User: How does this nanobody sit on its target, a TipAS antibiotic-recognition domain-containing protein from Streptomycetaceae?

Target: MKFWGSKKKLPTPTEDAAVAARLVEGWFRSMDPSAAADLTRRWEQSGRLDPDEARRFAAWHRERVRLYMLNATTSDGPSTQRGSPEDFERFRTEALSVAEDLGALGRWLKAEGYE

Starting nanobody: QVQLQESGGGLVQPGGSLRLSCAASGDFRLLEKVGWYRQSPGKQRELVATISLDGSTNHVYSVKGRFTISRENAKNAWYLQMNSLKPEDTGVYYCHARDFKARESWGQGTQVTVSS

The two are predicted to dock like this:
């Protein structure tokens, strides 16, 4: 039987919002607690960032994806250190999942009017 | 899932040294930032030090110059060298990791006691 799609169904807006919330809260935890206090309070009350905060968050997340891809593919990275086909497939799957987070975040930013 | 296990805690006299180790096992993931937290009796868990995948470190002021975090990415392990230990360093030390999907993992903790 031929499988018509290995391509995934596009996530719903609710699924994108869940991904975005996890990542935004991760960004807050990457800051000094005093610097994050106003952001955390506003986020908990409204689920929103101001436009400047949203730009900083998006830049932060893009840099993290760049660092992931760089380190996953270097000669000293996990994809080369393990060497087995199962290890390569595991890292390839994780890399796709990290890229899907970037996609989910982009859709969420547009839906919320930040972009 | 990533599981974390601490080792290297113990009892030491003031001015002494300990080296804590954390080993990550389970699913292999790139860990964006790893670190150590501690919890003293009657206090909340506090950050001690972090090290990012690119080697950038951060230490809280009270341990700066005395504690050094390091990381072996190939072994999925990181370490806290603790020198010039003081009684106020007493507490349970937890290793901590965060991956690139913002998922966090904690160790179960190792006791450090600095006492005469």
């Amino acid at each position: 039987m031929k499988f018509w799609g290995s391509k995934k169904k596009l996530p719903t807006p609710t699924e994108d919002a869940a991904v975005a919330a996890r990542l935004v809260e991760g960004w807050f935890r990457s800051m000094d607690p005093s610097a994050a206090a106003d952001l955390t309070r506003r986020w908990e009350q409204s689920g929103r960032l101001d436009p400047d905060e949203a730009r900083r968050f998006a830049a932060w997340h893009r840099e993290r994806v760049r660092l992931y891809m760089l380190n996953a593919t270097t000669s000293d990275g996990p994809s080369t250190q393990r060497g087995s086909p199962e290890d390569f497939e595991r890292f390839r799957t994780e890399a796709l999942s990290v890229a899907e987070d970037l996609g989910a975040l982009g859709r969420w930013l547009k839906a919320e009017g930040y972009e | 899932q990533v599981q974390l296990q601490e080792s290297g805690g113990g009892l030491v006299q003031p001015g002494g040294s300990l080296r804590l180790s954390c080993a990550a096992s389970g699913d292999f993931r790139l860990l964006e930032k790893v670190g150590w937290y501690r919890q003293s009796p009657g206090k909340q868990r506090e950050l001690v030090a972090t090290i990012s995948l690119d080697g950038s470190t951060n230490h809280v002021y009270s341990v700066k110059g005395r504690f050094t975090i390091s990381r072996e990415n190939a072994k999925n392990a990181w370490y806290l060298q603790m020198n010039s230990l003081k009684p106020e360093d007493t507490g349970v030390y937890y290793c901590h990791a965060r991956d690139f999907k913002a998922r966090e993992s904690w160790g179960q903790g190792t006791q450090v006691t600095v006492s005469s």

Advisor: All structures and binding effects here are computed, not measured. Numbering runs sequentially along each chain, without an antibody scheme.

The nanobody lies against a mostly helical surface, mainly through CDR1 and CDR3. Its Leu30 and Phe100 both pack on target Tyr68. Its Asp27, Glu32, Lys101 and Glu104 form salt bridges with target Arg90, Arg64, Asp101 and Arg29, respectively.

User: In the first trial, Lys33 in CDR1 grazes target Ser30, and Glu104 in CDR3 pairs with target Arg29. If I introduce Lys33Ser and Glu104Asp, does binding go down?

Advisor: No, predicted binding rises sharply, and this becomes the parent, the base for further mutations. Ser33 has no stable contact, Asp104 keeps the salt bridge, and the pose shifts. Removing a lysine near this arginine-rich surface may help, but neither mutation is isolated.

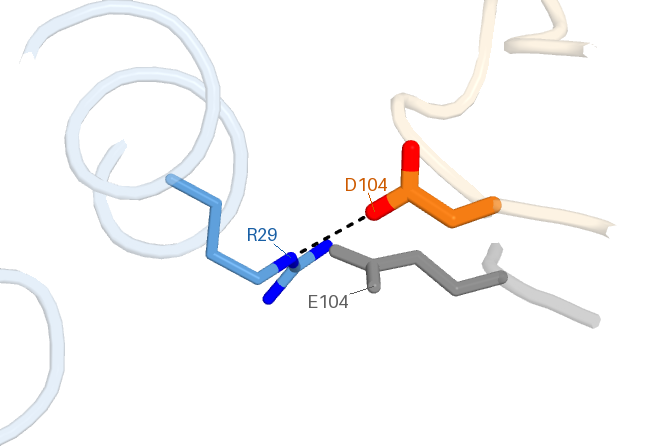
Glu104Asp beside target Arg29, with the old side chain gray, the new one orange and target residues blue. Here and below, any dashes link polar atoms that lie close in one sampled model; the description keeps to bonds found in a majority of the models.

User: Asp54 in CDR2 pairs with target Arg66 and touches Leu67, near Glu63. Could Asp54Tyr, with Asp104Glu at the bridge to target Arg29, weaken the interaction?

Advisor: Yes, it is predicted to weaken greatly. Tyr54 packs on target Leu67 and Leu70 and hydrogen-bonds to Asn71, while Glu104 keeps its bridge. The new packing may not repay the lost Arg66 pairing.

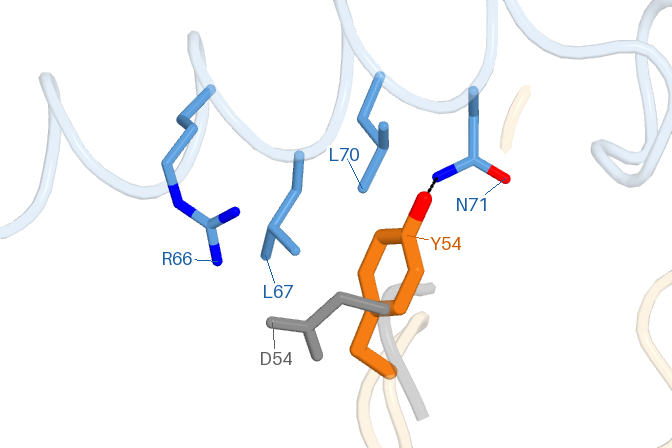
Asp54Tyr with target Arg66, Leu67, Leu70 and Asn71.

User: Phe28 in CDR1 brushes target Ser79, while Lys101 in CDR3 meets target Ser97, Val98 and Asp101. Should Phe28Thr and Lys101Glu go into affinity maturation?

Advisor: No, they seem to undermine predicted binding badly. No reliable pose emerges. A glutamate facing target Asp101 would turn attraction into repulsion, though Thr28 may contribute too.

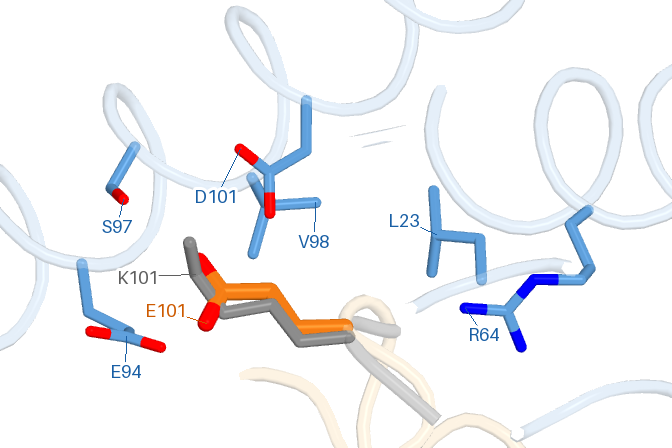
Lys101Glu overlaid on the parent's pose, near target Ser97, Val98 and Asp101.

User: Arg103 in CDR3 pairs with target Glu94. If I combine Arg103Gly with Phe28Asn, at that light Ser79 contact, does binding drop?

Advisor: Yes, steeply in the prediction, and the nanobody's placement becomes uncertain. Glycine cannot form the salt bridge and may loosen the loop, but its effect is inseparable from Asn28's.

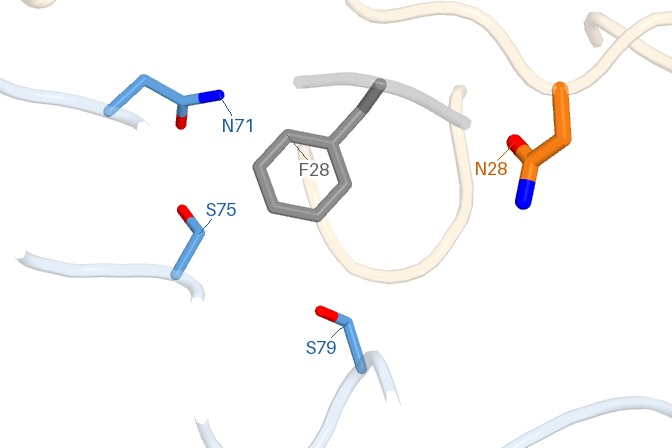
Phe28Asn overlaid on the parent's pose, near target Asn71, Ser75 and Ser79.

User: Glu32 in CDR1 pairs with target Arg64, and Leu53 in CDR2 rests on target Asn71. Could Glu32Arg and Leu53Phe weaken the interaction?

Advisor: Yes, a large loss is predicted, with no dependable pose. Arg32 would plausibly repel target Arg64, and the bulkier Phe53 might fit poorly.

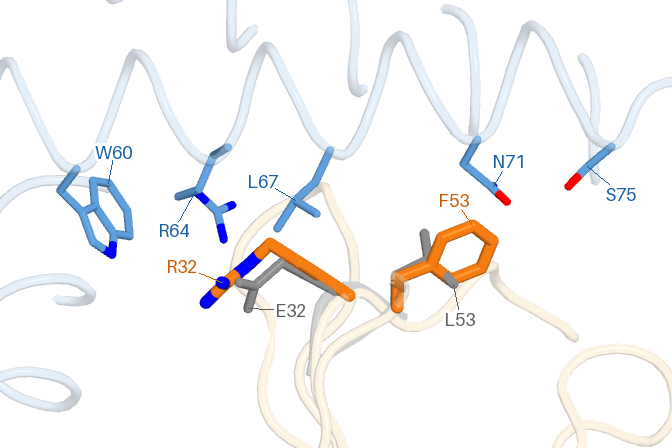
Leu53Phe and Glu32Arg overlaid on the parent's pose, near target Trp60, Arg64, Leu67 and Asn71.

User: Asp27 in CDR1 touches target Phe91, and Asp54 still pairs with target Arg66. Do Asp27Tyr and Asp54Tyr belong in the maturation round?

Advisor: No, they lower predicted binding. The pose shifts, Tyr27 finds no lasting partner, and Tyr54 packs on target Leu67 and Leu70. Both trials with Tyr54 give up a salt bridge and fare worse, which suggests the acid is useful, though neither tests it alone.

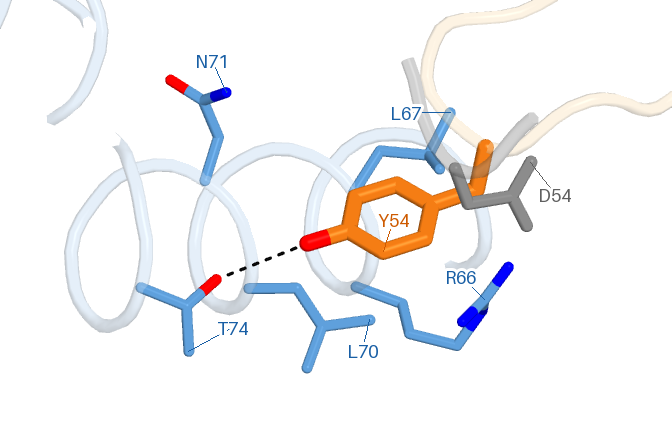
Asp54Tyr among target Arg66, Leu67, Leu70, Asn71 and Thr74.

User: If I introduce Phe28Ser and Arg103Tyr, replacing the residues at target Ser79 and Glu94, does binding go down?

Advisor: Yes, it is expected to fall. In a shifted pose, Ser28 makes no consistent contact and Tyr103 lies against target Arg22. Losing the Glu94 salt bridge is again a possible cause.

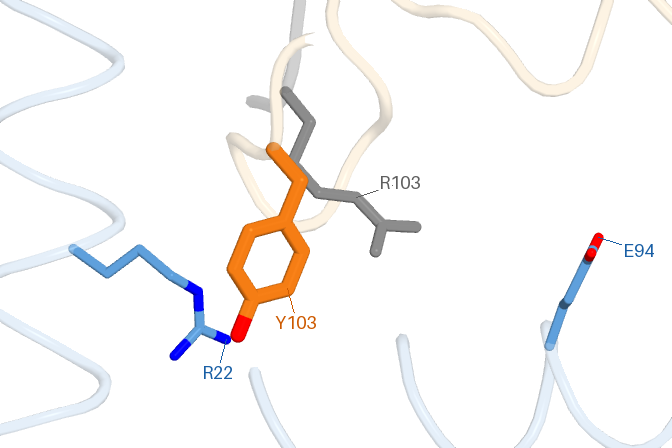
Arg103Tyr with target Arg22 and Glu94.

User: Phe100 in CDR3 packs on target Arg64, Leu67, Tyr68 and Val98, and Asp104 pairs with target Arg29. Could Phe100Ile and Asp104Tyr weaken things?

Advisor: Yes, modelled binding falls heavily, leaving no trustworthy pose. Tyrosine cannot supply the charge for Arg29, and isoleucine, branched close to the backbone, may fit this pocket awkwardly.

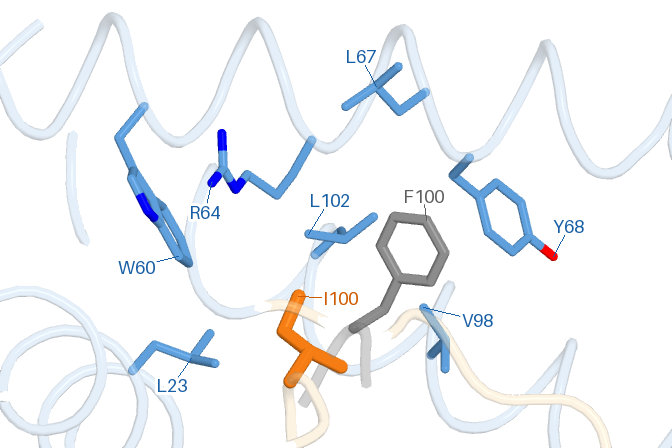
Phe100Ile near target Trp60, Arg64, Leu67, Tyr68 and Val98.

User: Arg98 in CDR3 hydrogen-bonds to target Ser30, close to target Arg29. Should Arg98Leu go into maturation, along with Phe100Leu in that same pocket?

Advisor: Yes, they seem to boost predicted binding greatly, giving a new parent. Leu98 packs on target Gly26, Arg29 and Ser30, and Leu100 on target Arg64 and Val98. The pose shifts, with binder Asp27 pairing with target Arg90 and binder Phe28 reaching target Tyr68. Relief of repulsion between arginines is a plausible reason, though either mutation could be responsible.

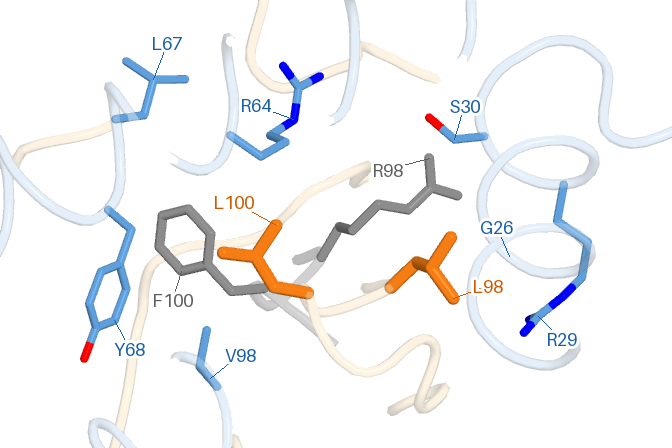
Phe100Leu and Arg98Leu with target Gly26, Arg29, Ser30, Arg64 and Val98.

User: Lys101 packs on target Ser97 and Val98 and pairs with Asp101, while Asp104 pairs with target Arg29. If I introduce Lys101Arg and Asp104Glu, does binding drop?

Advisor: Yes, the predicted drop is large. Both salt bridges survive, but Arg101 loses the lysine's packing and its backbone hydrogen bond to target Arg22. Side-chain shape and length apparently matter as well as charge.

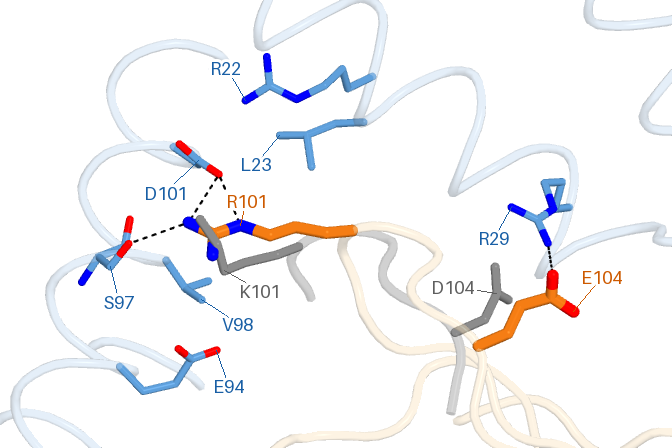
Lys101Arg and Asp104Glu with target Arg22, Arg29, Ser97, Val98 and Asp101.

User: Phe28 now packs on target Tyr68, Phe91, Glu94 and Val98. Could Phe28Arg, with Lys101Ser at the bridge to target Asp101, weaken the interaction?

Advisor: Yes, severely by prediction, and no convincing pose remains. Serine is too short and uncharged to replace the lysine, while arginine brings charge to a largely nonpolar patch.

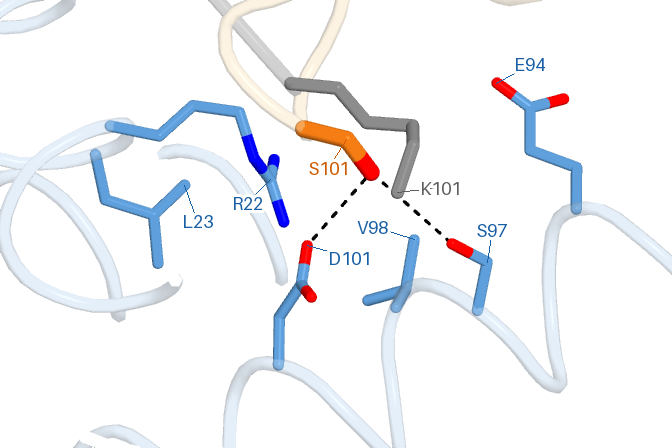
Lys101Ser near target Arg22, Ser97, Val98 and Asp101.

User: Should Phe28Arg alone, at that Tyr68 and Phe91 patch, go into maturation?

Advisor: No, even alone it sharply reduces predicted binding. Arg28 holds no stable contact, the pose shifts, and binder Asp27 loses target Arg90. The phenyl ring probably helps seat CDR1 in this parent.

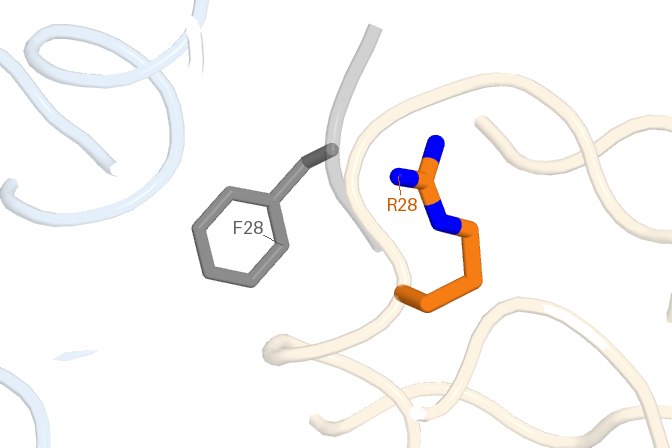
Phe28Arg with the parent overlaid on the new pose, and no target residue near enough to draw.

User: The nanobody's own Arg29, in CDR1, has no regular partner. If I introduce Arg29Val, does binding go down?

Advisor: No, predicted binding goes up, and this becomes the parent. Val29 packs on target Tyr68, Ala95 and Val98, while binder Phe28 leaves Tyr68 and Val98 for target Ser79. This single mutation earns the credit, probably because a compact nonpolar side chain suits the patch.

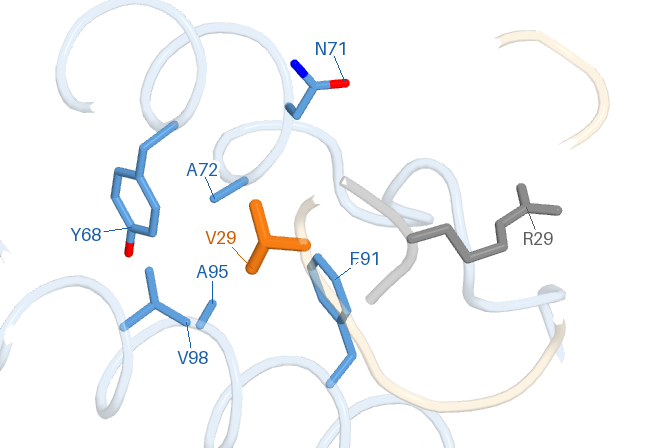
Arg29Val with the parent overlaid on the new pose, near target Tyr68, Ala95 and Val98.

User: Gly26 in CDR1 hydrogen-bonds through its backbone to target Ser79, and Asp54 now pairs with target Arg64. Could Gly26Ser and Asp54Pro weaken the interaction?

Advisor: Yes, a major weakening is predicted. Ser26 only skims target Phe91, Pro54 touches Arg64 without a salt bridge, and binder Asp27 loses target Arg90. Both mutations restrict the backbone, which may distort the loops.

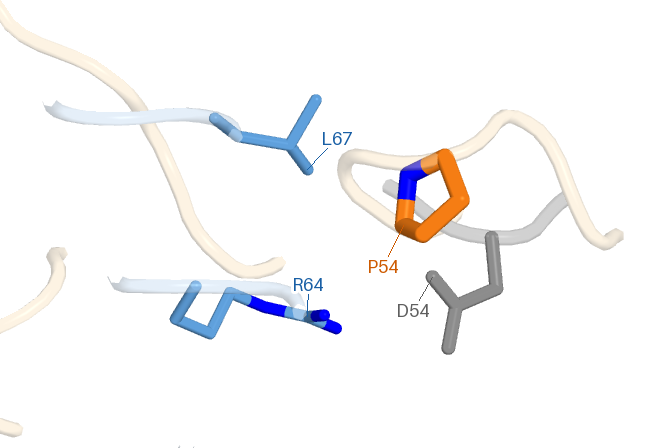
Asp54Pro with target Arg64 and Leu67.

User: Val29 sits on target Tyr68, Ala95 and Val98, and Leu98 on target Gly26, Arg29 and Ser30. Should Val29Tyr and Leu98Arg go into maturation?

Advisor: No, they seem to undermine predicted binding. Tyr29 keeps valine's partners, adds target Asn71, Phe91 and Glu94, and hydrogen-bonds to the target backbone. Arg98, however, again puts positive charge beside target Arg29. That may outweigh the extra contacts, or tyrosine may be too bulky.

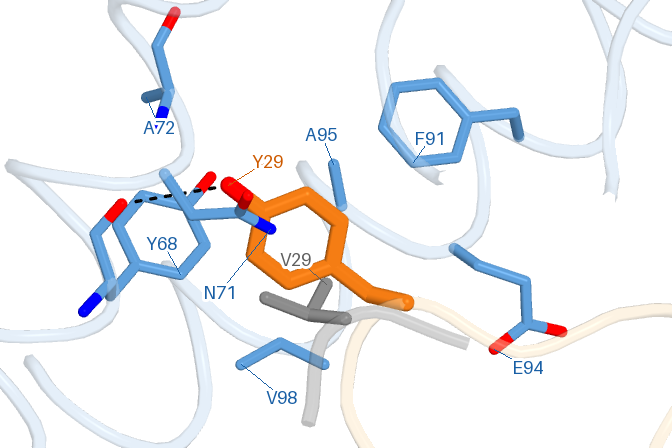
Val29Tyr among target Tyr68, Asn71, Ala72, Phe91, Glu94, Ala95 and Val98.

User: Leu100 packs on target Arg64 and Val98, and Asp104 pairs with target Arg29. If I introduce Leu100Phe and Asp104Ser, does binding drop?

Advisor: Yes, it is predicted to drop a long way. Phe100 adds target Leu67, but Ser104 offers Arg29 only a hydrogen bond. The pose shifts, and binder Val29 loses target Tyr68 and Ala95. The missing charge or the larger ring could be the cause.

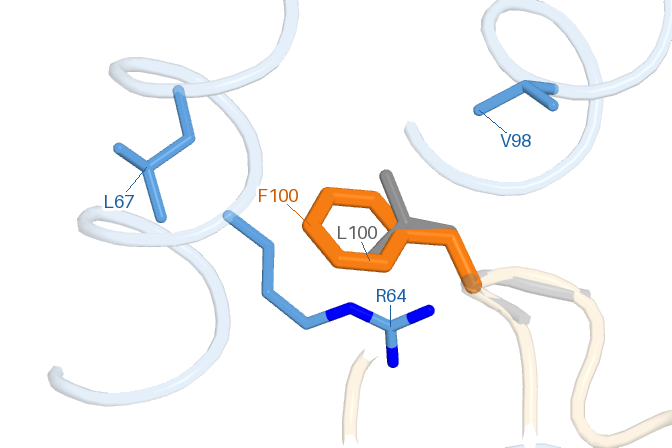
Leu100Phe with target Arg64, Leu67 and Val98.

User: Phe28 rests on target Ser79, and Leu100 on target Arg64 and Val98. Could Phe28Leu and Leu100Gly weaken the interaction?

Advisor: Yes, modelled binding weakens. Leu28 moves to target Phe91, Gly100 makes only glancing contact, and binder Val29 loses target Tyr68 and Ala95. Glycine likely leaves the pocket underfilled, though Leu28 may share the cost.

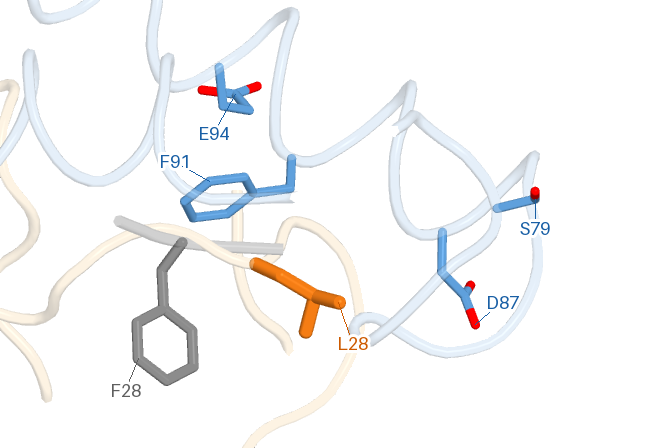
Phe28Leu near target Ser79, Asp87, Phe91 and Glu94.

User: Which design is best overall?

Advisor: The current parent, carrying Arg29Val, Lys33Ser, Arg98Leu, Phe100Leu and Glu104Asp. It is predicted to bind far better than the start, with a confidently modelled interface.

Its sequence: QVQLQESGGGLVQPGGSLRLSCAASGDFVLLESVGWYRQSPGKQRELVATISLDGSTNHVYSVKGRFTISRENAKNAWYLQMNSLKPEDTGVYYCHALDLKARDSWGQGTQVTVSS

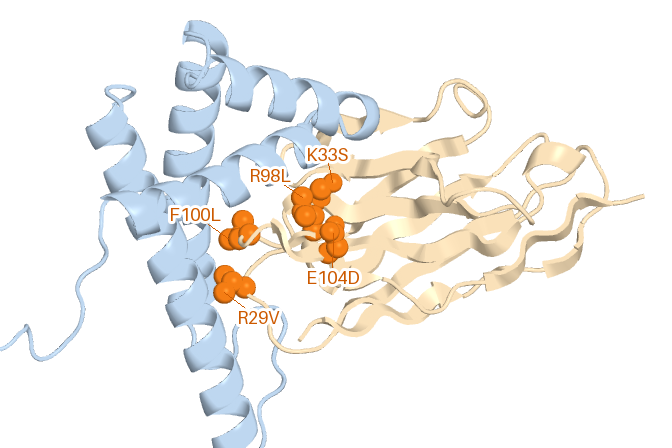
The whole final complex, with the target pale blue, the binder pale orange and side chains that differ from the start as orange spheres.

User: What does this target want from a binder?

Advisor: The predictions favor moderately sized nonpolar side chains surrounded by matched charges. Binder Val29 covers target Tyr68, Ala95 and Val98; Leu100 packs on target Arg64 and Val98; and Leu98 lies along target Gly26, Arg29 and Ser30. Binder Gly26 and Phe28 hold the target's Ser79 loop.

Around these, they favor binder acids facing target arginines: Asp27 at Arg90, Glu32 and Asp54 at Arg64, and the short Asp104 at Arg29. Binder Lys101 and Arg103 complement target Asp101 and Glu94.

They disfavor positive charge at binder positions 28, 32 and 98, trading salt bridges for aromatic packing, and stripping position 100 to glycine. Even swaps that preserve charge can cost predicted binding. Only Arg29Val and Phe28Arg are tested alone, so the other preferences are inferences from paired mutations and contacts.